# A nanobody against a Tenacibaculum amylolyticum lipocalin

The nanobody covers a surface built mainly from β-strands and loops on a lipocalin family protein from Tenacibaculum amylolyticum. Leucines, valines and tyrosines lie here alongside several glutamates. All structures and binding effects below are computed rather than measured, and may be mistaken.

Target sequence: MMRNIKVVGIILLVQLCFSACSKNLEENEIQDQDPIIGTWHLFSEEGIELTLCEQKGTVTYGEDSIYTLNLYQLVDGECISDGEIDLGTWSNKGNGEYEIKTKVLDIESTSIQKIIFSDDFNSFTAEEENGYTYVVKRK

Starting nanobody: DVQLVESGGGLVQPGGSLRLSCAASESDVRLRYTAWYRQGPGEQRELVAVIISPSFTGYADSVKGRFTISRDNAKNMVYLLMSNLRPEDTAVYYCNRINGSPWGQGTQVTVSS

The predicted pose of the binder on its target:
Amino acid sequence: MMRNIKVVGIILLVQLCFSACSKNLEENEIQDQDPIIGTWHLFSEEGIELTLCEQKGTVTYGEDSIYTLNLYQLVDGECISDGEIDLGTWSNKGNGEYEIKTKVLDIESTSIQKIIFSDDFNSFTAEEENGYTYVVKRK
Amino acid sequence: DVQLVESGGGLVQPGGSLRLSCAASESDVRLRYTAWYRQGPGEQRELVAVIISPSFTGYADSVKGRFTISRDNAKNMVYLLMSNLRPEDTAVYYCNRINGSPWGQGTQVTVSS
């Protein structure tokens, strides 16, 4: 009776330790990664789907907090990149709000965007403070 | 190769308002990153406002709180709404792409009593 209880007790302790270790790894992984990190191609603005050439455009939220833009346009029927631009920095302010600080041609600005991810985190809708909305999809 | 076309200038009294418009000469060109500039008599062309759709608008200090840059996606138009105009805002106004394009003829804004 008591030997059997000790064996069951040992097995339970090992299982509890394994579960706790696994749980800690998952929590650390979640804390280390913002779902916005990565490259997103443009899809729509103000409820209107962009042209196929415009959809090649991307915004990148870097792990280094750099916000990068790469836009495309037609030039004589050919879809051509305007080049990548490190536009500024991004930060997560919580509650679905993201701050983007930019400097372009010596003009500095700050944008607060409310971001709602899709259930699979492969797209998001952003709304600027002025009510302007856009949708992007993970590249 | 793409020329932008400015319109909407005119003569207004101090404190008045005007809305300038910027359109591309070719329908395939999207005005996602566009800037407004102005050049007064005998002056160098200076930056006034910038829009980079979808994420950025910005203004020179001299016009903050009075001017608003915006974009109409459906019409592919960029606007500069100028409010509370002052005599020092008198200039020819130009729009241009941030990565550069040929300058248009501009649109004259004259603020005078």

Numbering is sequential along each chain, not by an antibody scheme. Initially, binder R30, R32 and R71 form salt bridges to the target's acidic pair, E45 and E54. In CDR2, I52 rests on target L87 and V104, and F56 on target T102 and S109.

## R30->P + F56->Y

Against the target, this form is predicted to perform on a par with the starting design. Proline in CDR1 still touches target E54 but cannot form the salt bridge. Y56 adds a hydrogen bond to target T102 and reaches I100, T110 and S111, so gain and loss may cancel. The start remains the working design.

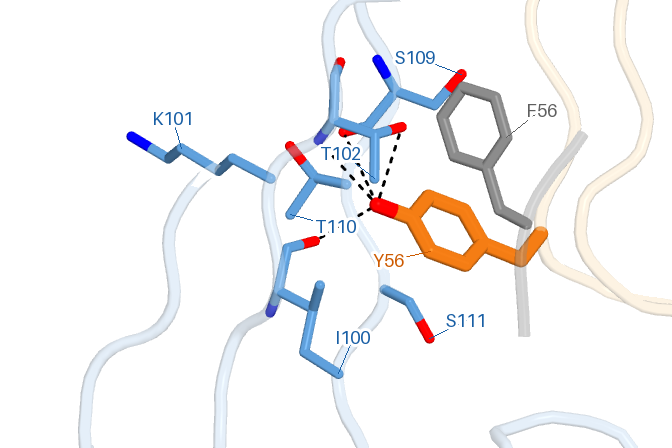
F56->Y near target I100, T102 and S111, with the old binder laid onto the new pose (old side chain gray, new orange, target blue). Dashes in these pictures mark polar contacts in a single prediction; the text goes by what most predictions agree on, which may be fewer bonds.

## Y33->A + F56->I

Flag on this pair: predicted affinity is essentially unchanged. Alanine in CDR1 gives up most of the contact with target L71, while I56 keeps target T102 and trades S109 for S111. Neither aromatic ring appears essential, but the variant is not adopted.

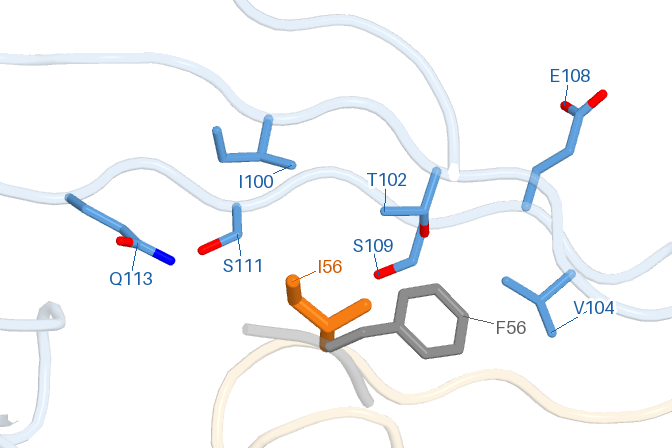
F56->I beside target T102, S109 and S111.

## T57->H + G58->Q

Binding is modelled for this CDR2 variant, and the result is a loss relative to the working design. H57 meets target Y132, but the position's backbone hydrogen bond to target S109 disappears. A new bond from Q58 to that serine apparently does not compensate.

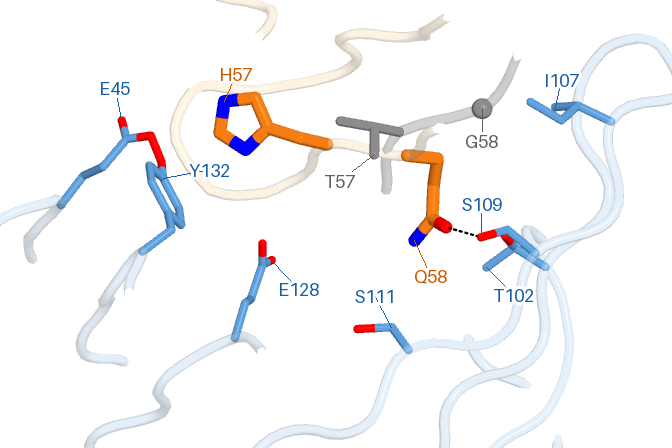
T57->H and G58->Q with target S109 and Y132.

## S55->G + R97->H

This form is predicted to bind better than the working design, and replaces it. In CDR2, S55 only grazes the target, whereas G55 makes backbone hydrogen bonds to target S111 and E128, perhaps because glycine lets the loop settle closer. In CDR3, H97 loses arginine's bond to target Q73. The two effects cannot be separated here.

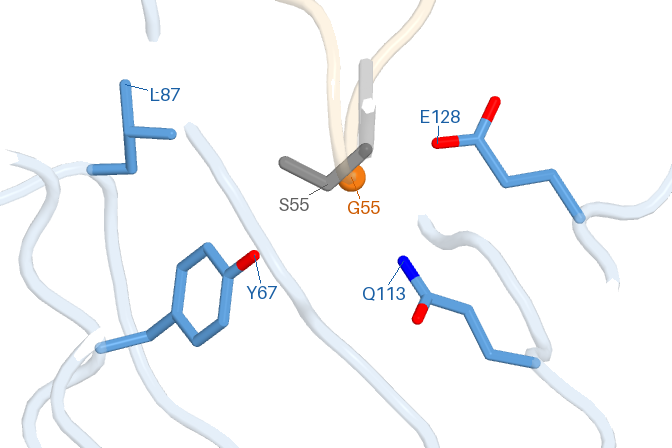
S55->G near target Q113 and E128.

## R30->L + G55->T

Flag on these substitutions: a predicted affinity loss. L30 gains contact with target E54 and Q73. T55 engages target Y67 and Y134 but forfeits glycine's backbone bonds, suggesting that its branched side chain seats the loop less favorably.

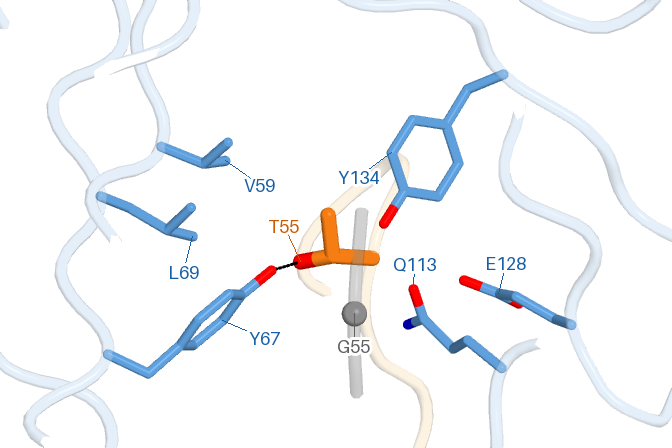
G55->T among target Y67, E128 and Y134.

## F56->S + G58->W

Modelled binding for this variant falls far below the working design. No reliable pose emerges, so the new contacts are unknown. Serine removes the ring lying on target T102, V104 and S109, and tryptophan may be too bulky beside target I107.

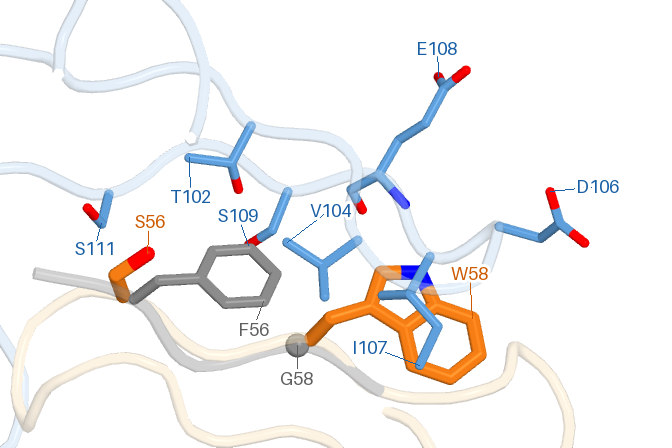
F56->S and G58->W laid onto the earlier pose, near target T102, I107 and S109.

## G55->S + F56->N

Against the target, this form is expected to match the working design, which stays. The pose shifts: S55 hydrogen-bonds to target E128, and N56 to target S109 and the T110 backbone. These polar contacts seem to offset the lost phenylalanine packing.

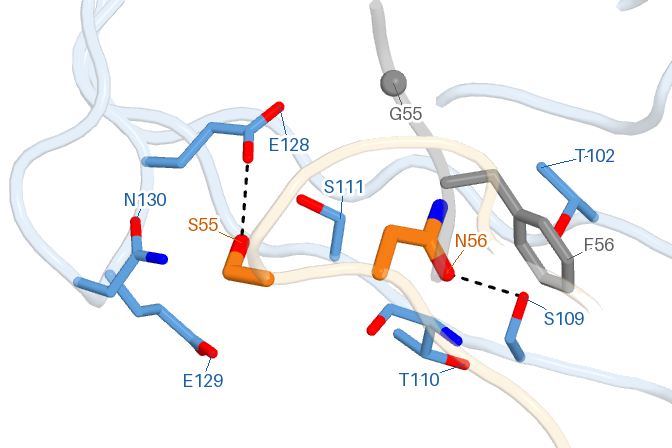
G55->S and F56->N with target S109, T110 and E128.

## S53->G + Y59->W

Flag on this CDR2 pair: a large predicted drop in affinity. Both positions make only marginal contact before and after, so their own contacts do not explain it. Elsewhere, binder G55 loses its bond to target E128, and binder R32 leaves target L71. An extra glycine may loosen the loop.

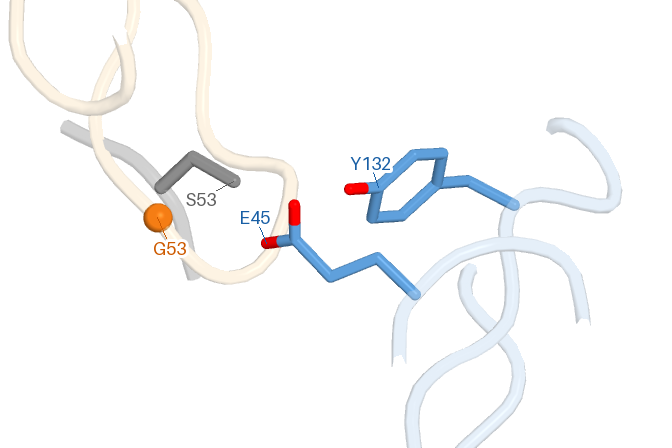
S53->G near target E45 and Y132.

## R32->K + I98->M

Computed binding for this variant shows a loss relative to the working design. K32 preserves both salt bridges, to target E45 and E54, while CDR3 position 98 moves from target L105 to V104. The cost could lie in that move, or in lysine's more limited hydrogen bonding.

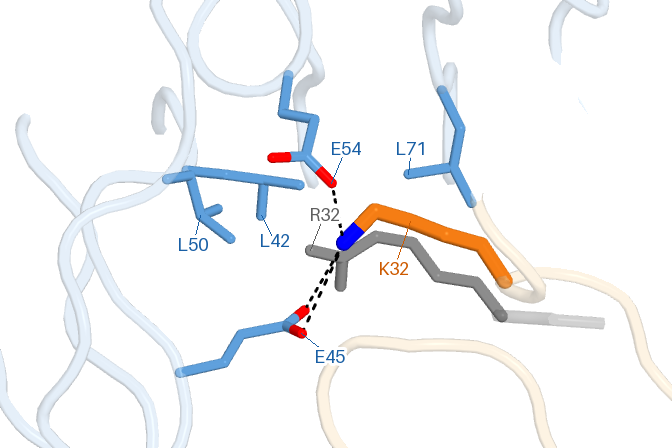
R32->K beside target E45, E54 and L71.

## S27->R + G55->R

This form is predicted to perform worse than the working design. Binder position 27 has no lasting contact either way. R55 reaches target V59, Y67 and Y134 at the expense of glycine's backbone bonds, and its charge may be poorly accommodated among those uncharged side chains.

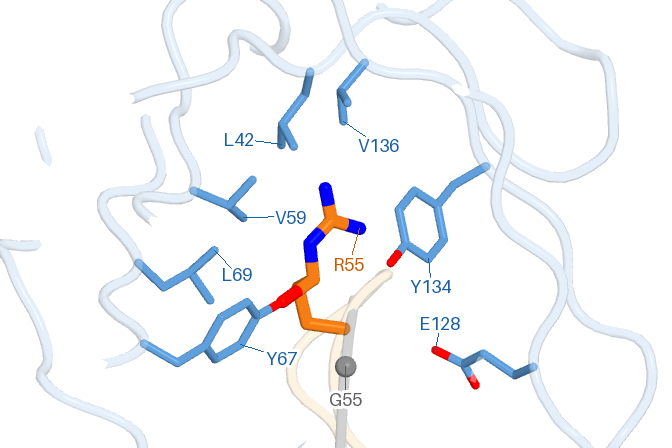
G55->R among target V59, Y67 and Y134.

## R30->Q + G55->E

Flag on this variant: weaker predicted affinity. Q30, like the arginine, only brushes target Q73. E55 loses the backbone bonds and brings a carboxylate near target E128, where like charges may repel.

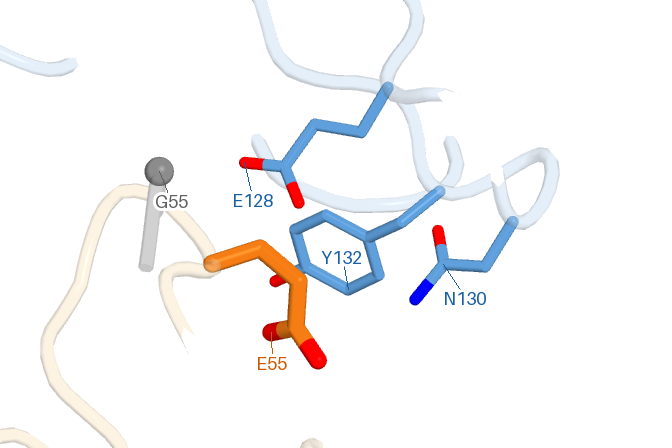
G55->E near target E128, N130 and Y132, with the old binder laid onto the new pose.

## Y33->A + N99->K

Binding is modelled for this pair, and the result is a gain, making it the working design. A33 gives up tyrosine's packing against target L71 and D82. In CDR3, where N99 has no stable partner, K99 hydrogen-bonds to the target D82 backbone and lies against I85. Binder R71 also gains a salt bridge to target E54. Lysine's reach plausibly helps, though no variant tests it alone.

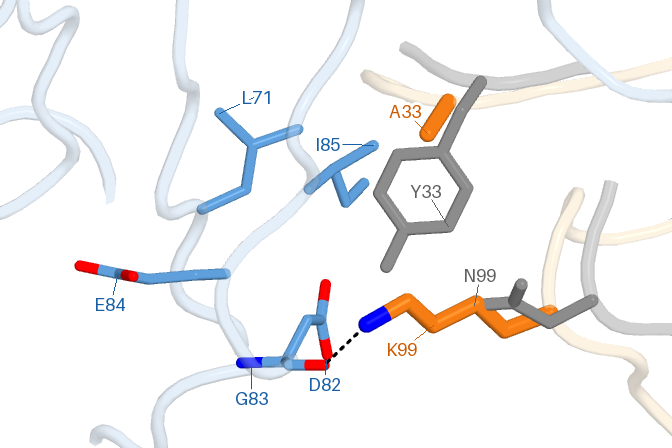
Y33->A and N99->K with target L71, D82 and I85.

## A35->W + T57->E

Against the target, this form is predicted to be level with the working design, and is not kept. W35 in CDR1 adds packing against target V104 and L105. E57 retains the backbone bond to target S109 and adds a bond to N130, but sits near the like charge of target E128, possibly cancelling the gains.

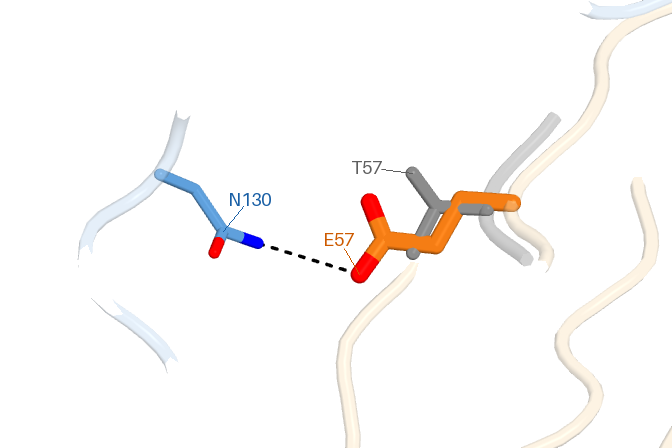
T57->E beside target N130.

## V29->I + I52->N

Flag on these substitutions: a steep predicted affinity loss, with no dependable pose. Binder V29 is peripheral, whereas I52 rests on target V104. Placing a polar amide against that hydrophobic residue is a plausible cause.

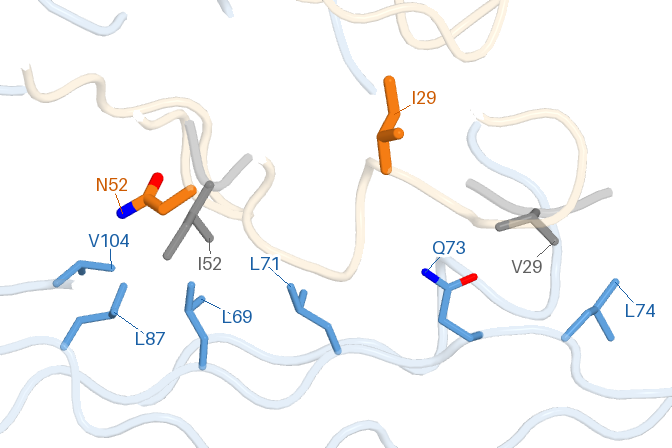
V29->I and I52->N laid onto the earlier pose, near target L74, L87 and V104.

## I52->N + F56->L

Modelled binding for this variant is far weaker than for the working design, and the pose is again unresolved. Both original side chains touch target V104. The shared I52->N is the likelier cause, although it never appears alone.

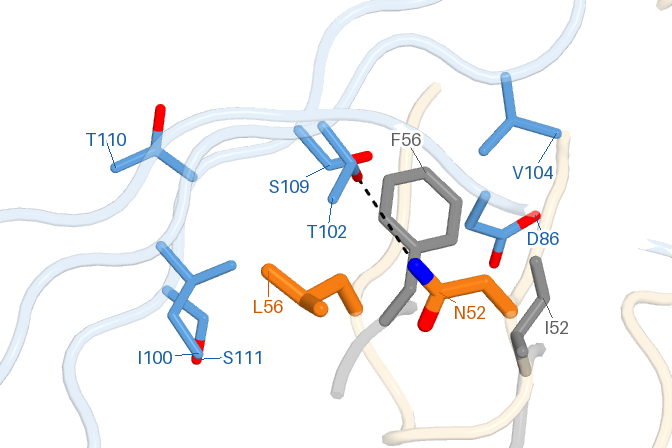
I52->N and F56->L with target T102, V104 and S109.

## G55->Y + F56->I

This form is predicted to outperform the working design, and both substitutions are carried forward. Y55 exchanges glycine's backbone bond to target E128 for one to Q113, lies against target E128, Y132 and Y134, and hydrogen-bonds to N130. I56 keeps target T102 and gains I100, leaving V104 and S109. An uncharged ring with a hydroxyl seems suited to this mixed aromatic and polar patch, though the gain belongs to the pair.

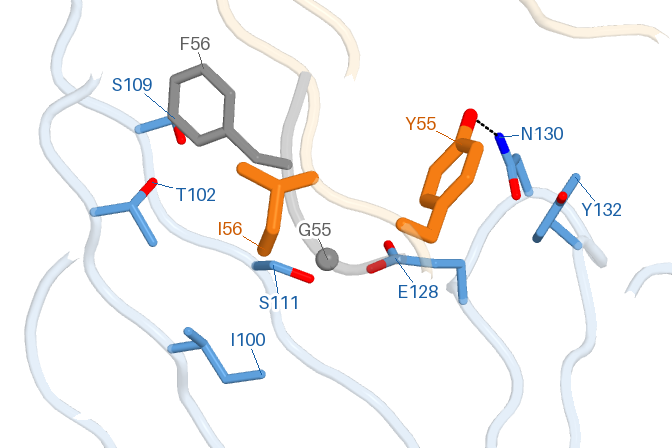
G55->Y and F56->I with target I100, T102, E128, N130 and Y132.

## R30->N + S53->Y

Flag on this pair: no clear change in predicted affinity, so the working design stands. Y53 turns serine's faint contacts into packing against target L42, V59 and L69. N30 swaps the salt bridge with target E54 for a bond to the Y72 backbone, and binder I52 leaves target V104. These changes may balance.

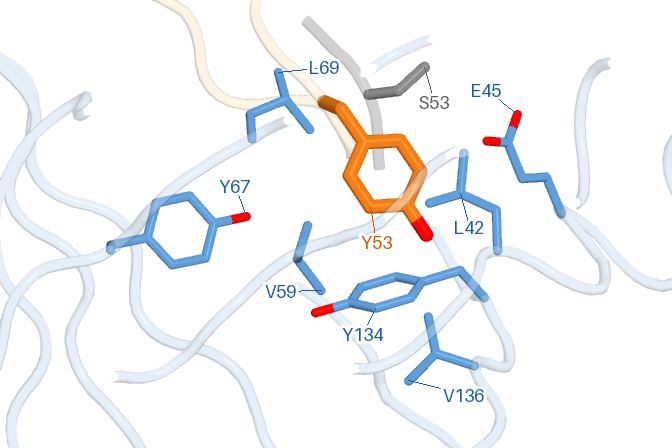
S53->Y among target L42, V59, Y67 and L69.

## D28->A + Y55->R

Computed binding for this variant shows a large loss relative to the working design. Binder position 28 remains marginal beside target L74. R55 holds only target Y134, abandoning Q113, E128, N130 and Y132, which probably explains much of the drop.

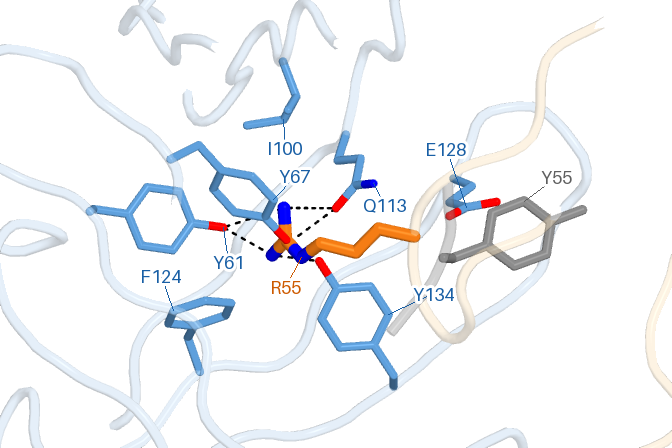
Y55->R near target Q113, E128 and Y134.

## What the predictions favor

The best design carries Y33->A + S55->Y + F56->I + R97->H + N99->K. It is predicted to bind far better than the start, with a confidently modelled interface.

Final nanobody: DVQLVESGGGLVQPGGSLRLSCAASESDVRLRATAWYRQGPGEQRELVAVIISPYITGYADSVKGRFTISRDNAKNMVYLLMSNLRPEDTAVYYCNHIKGSPWGQGTQVTVSS

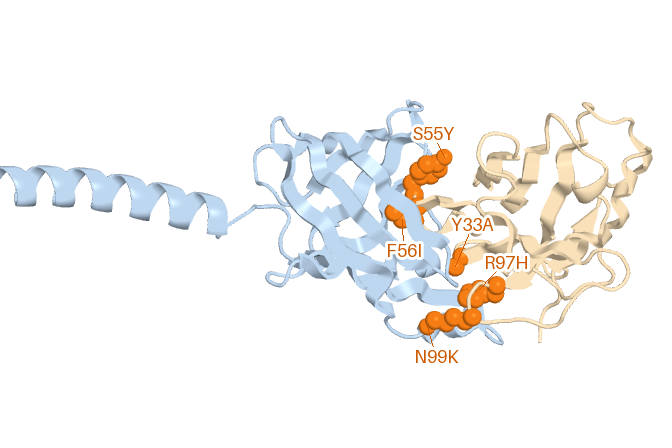
The final complex, with the target pale blue, the binder pale orange and side chains changed from the start as orange spheres.

The predictions favor positive charge facing target E45 and E54, supplied by binder R32, R71 and the more replaceable R30. Binder L47, V50, I52 and I98 provide hydrophobic cover for target V104, L105 and I107. Lysine at 99, paired with alanine at 33, reaches the target backbone at D82 and G83.

In CDR2, the favored combination is tyrosine at 55, against target Y132 and Y134, with isoleucine at the fairly tolerant position 56 and a backbone bond from 57 to target S109.

Every variant changes two residues, so the warnings are inferences. The predictions argue against asparagine at binder position 52, threonine or charged residues at 55, and large side chains at 58, as well as the pairs S53->G + Y59->W and R32->K + I98->M.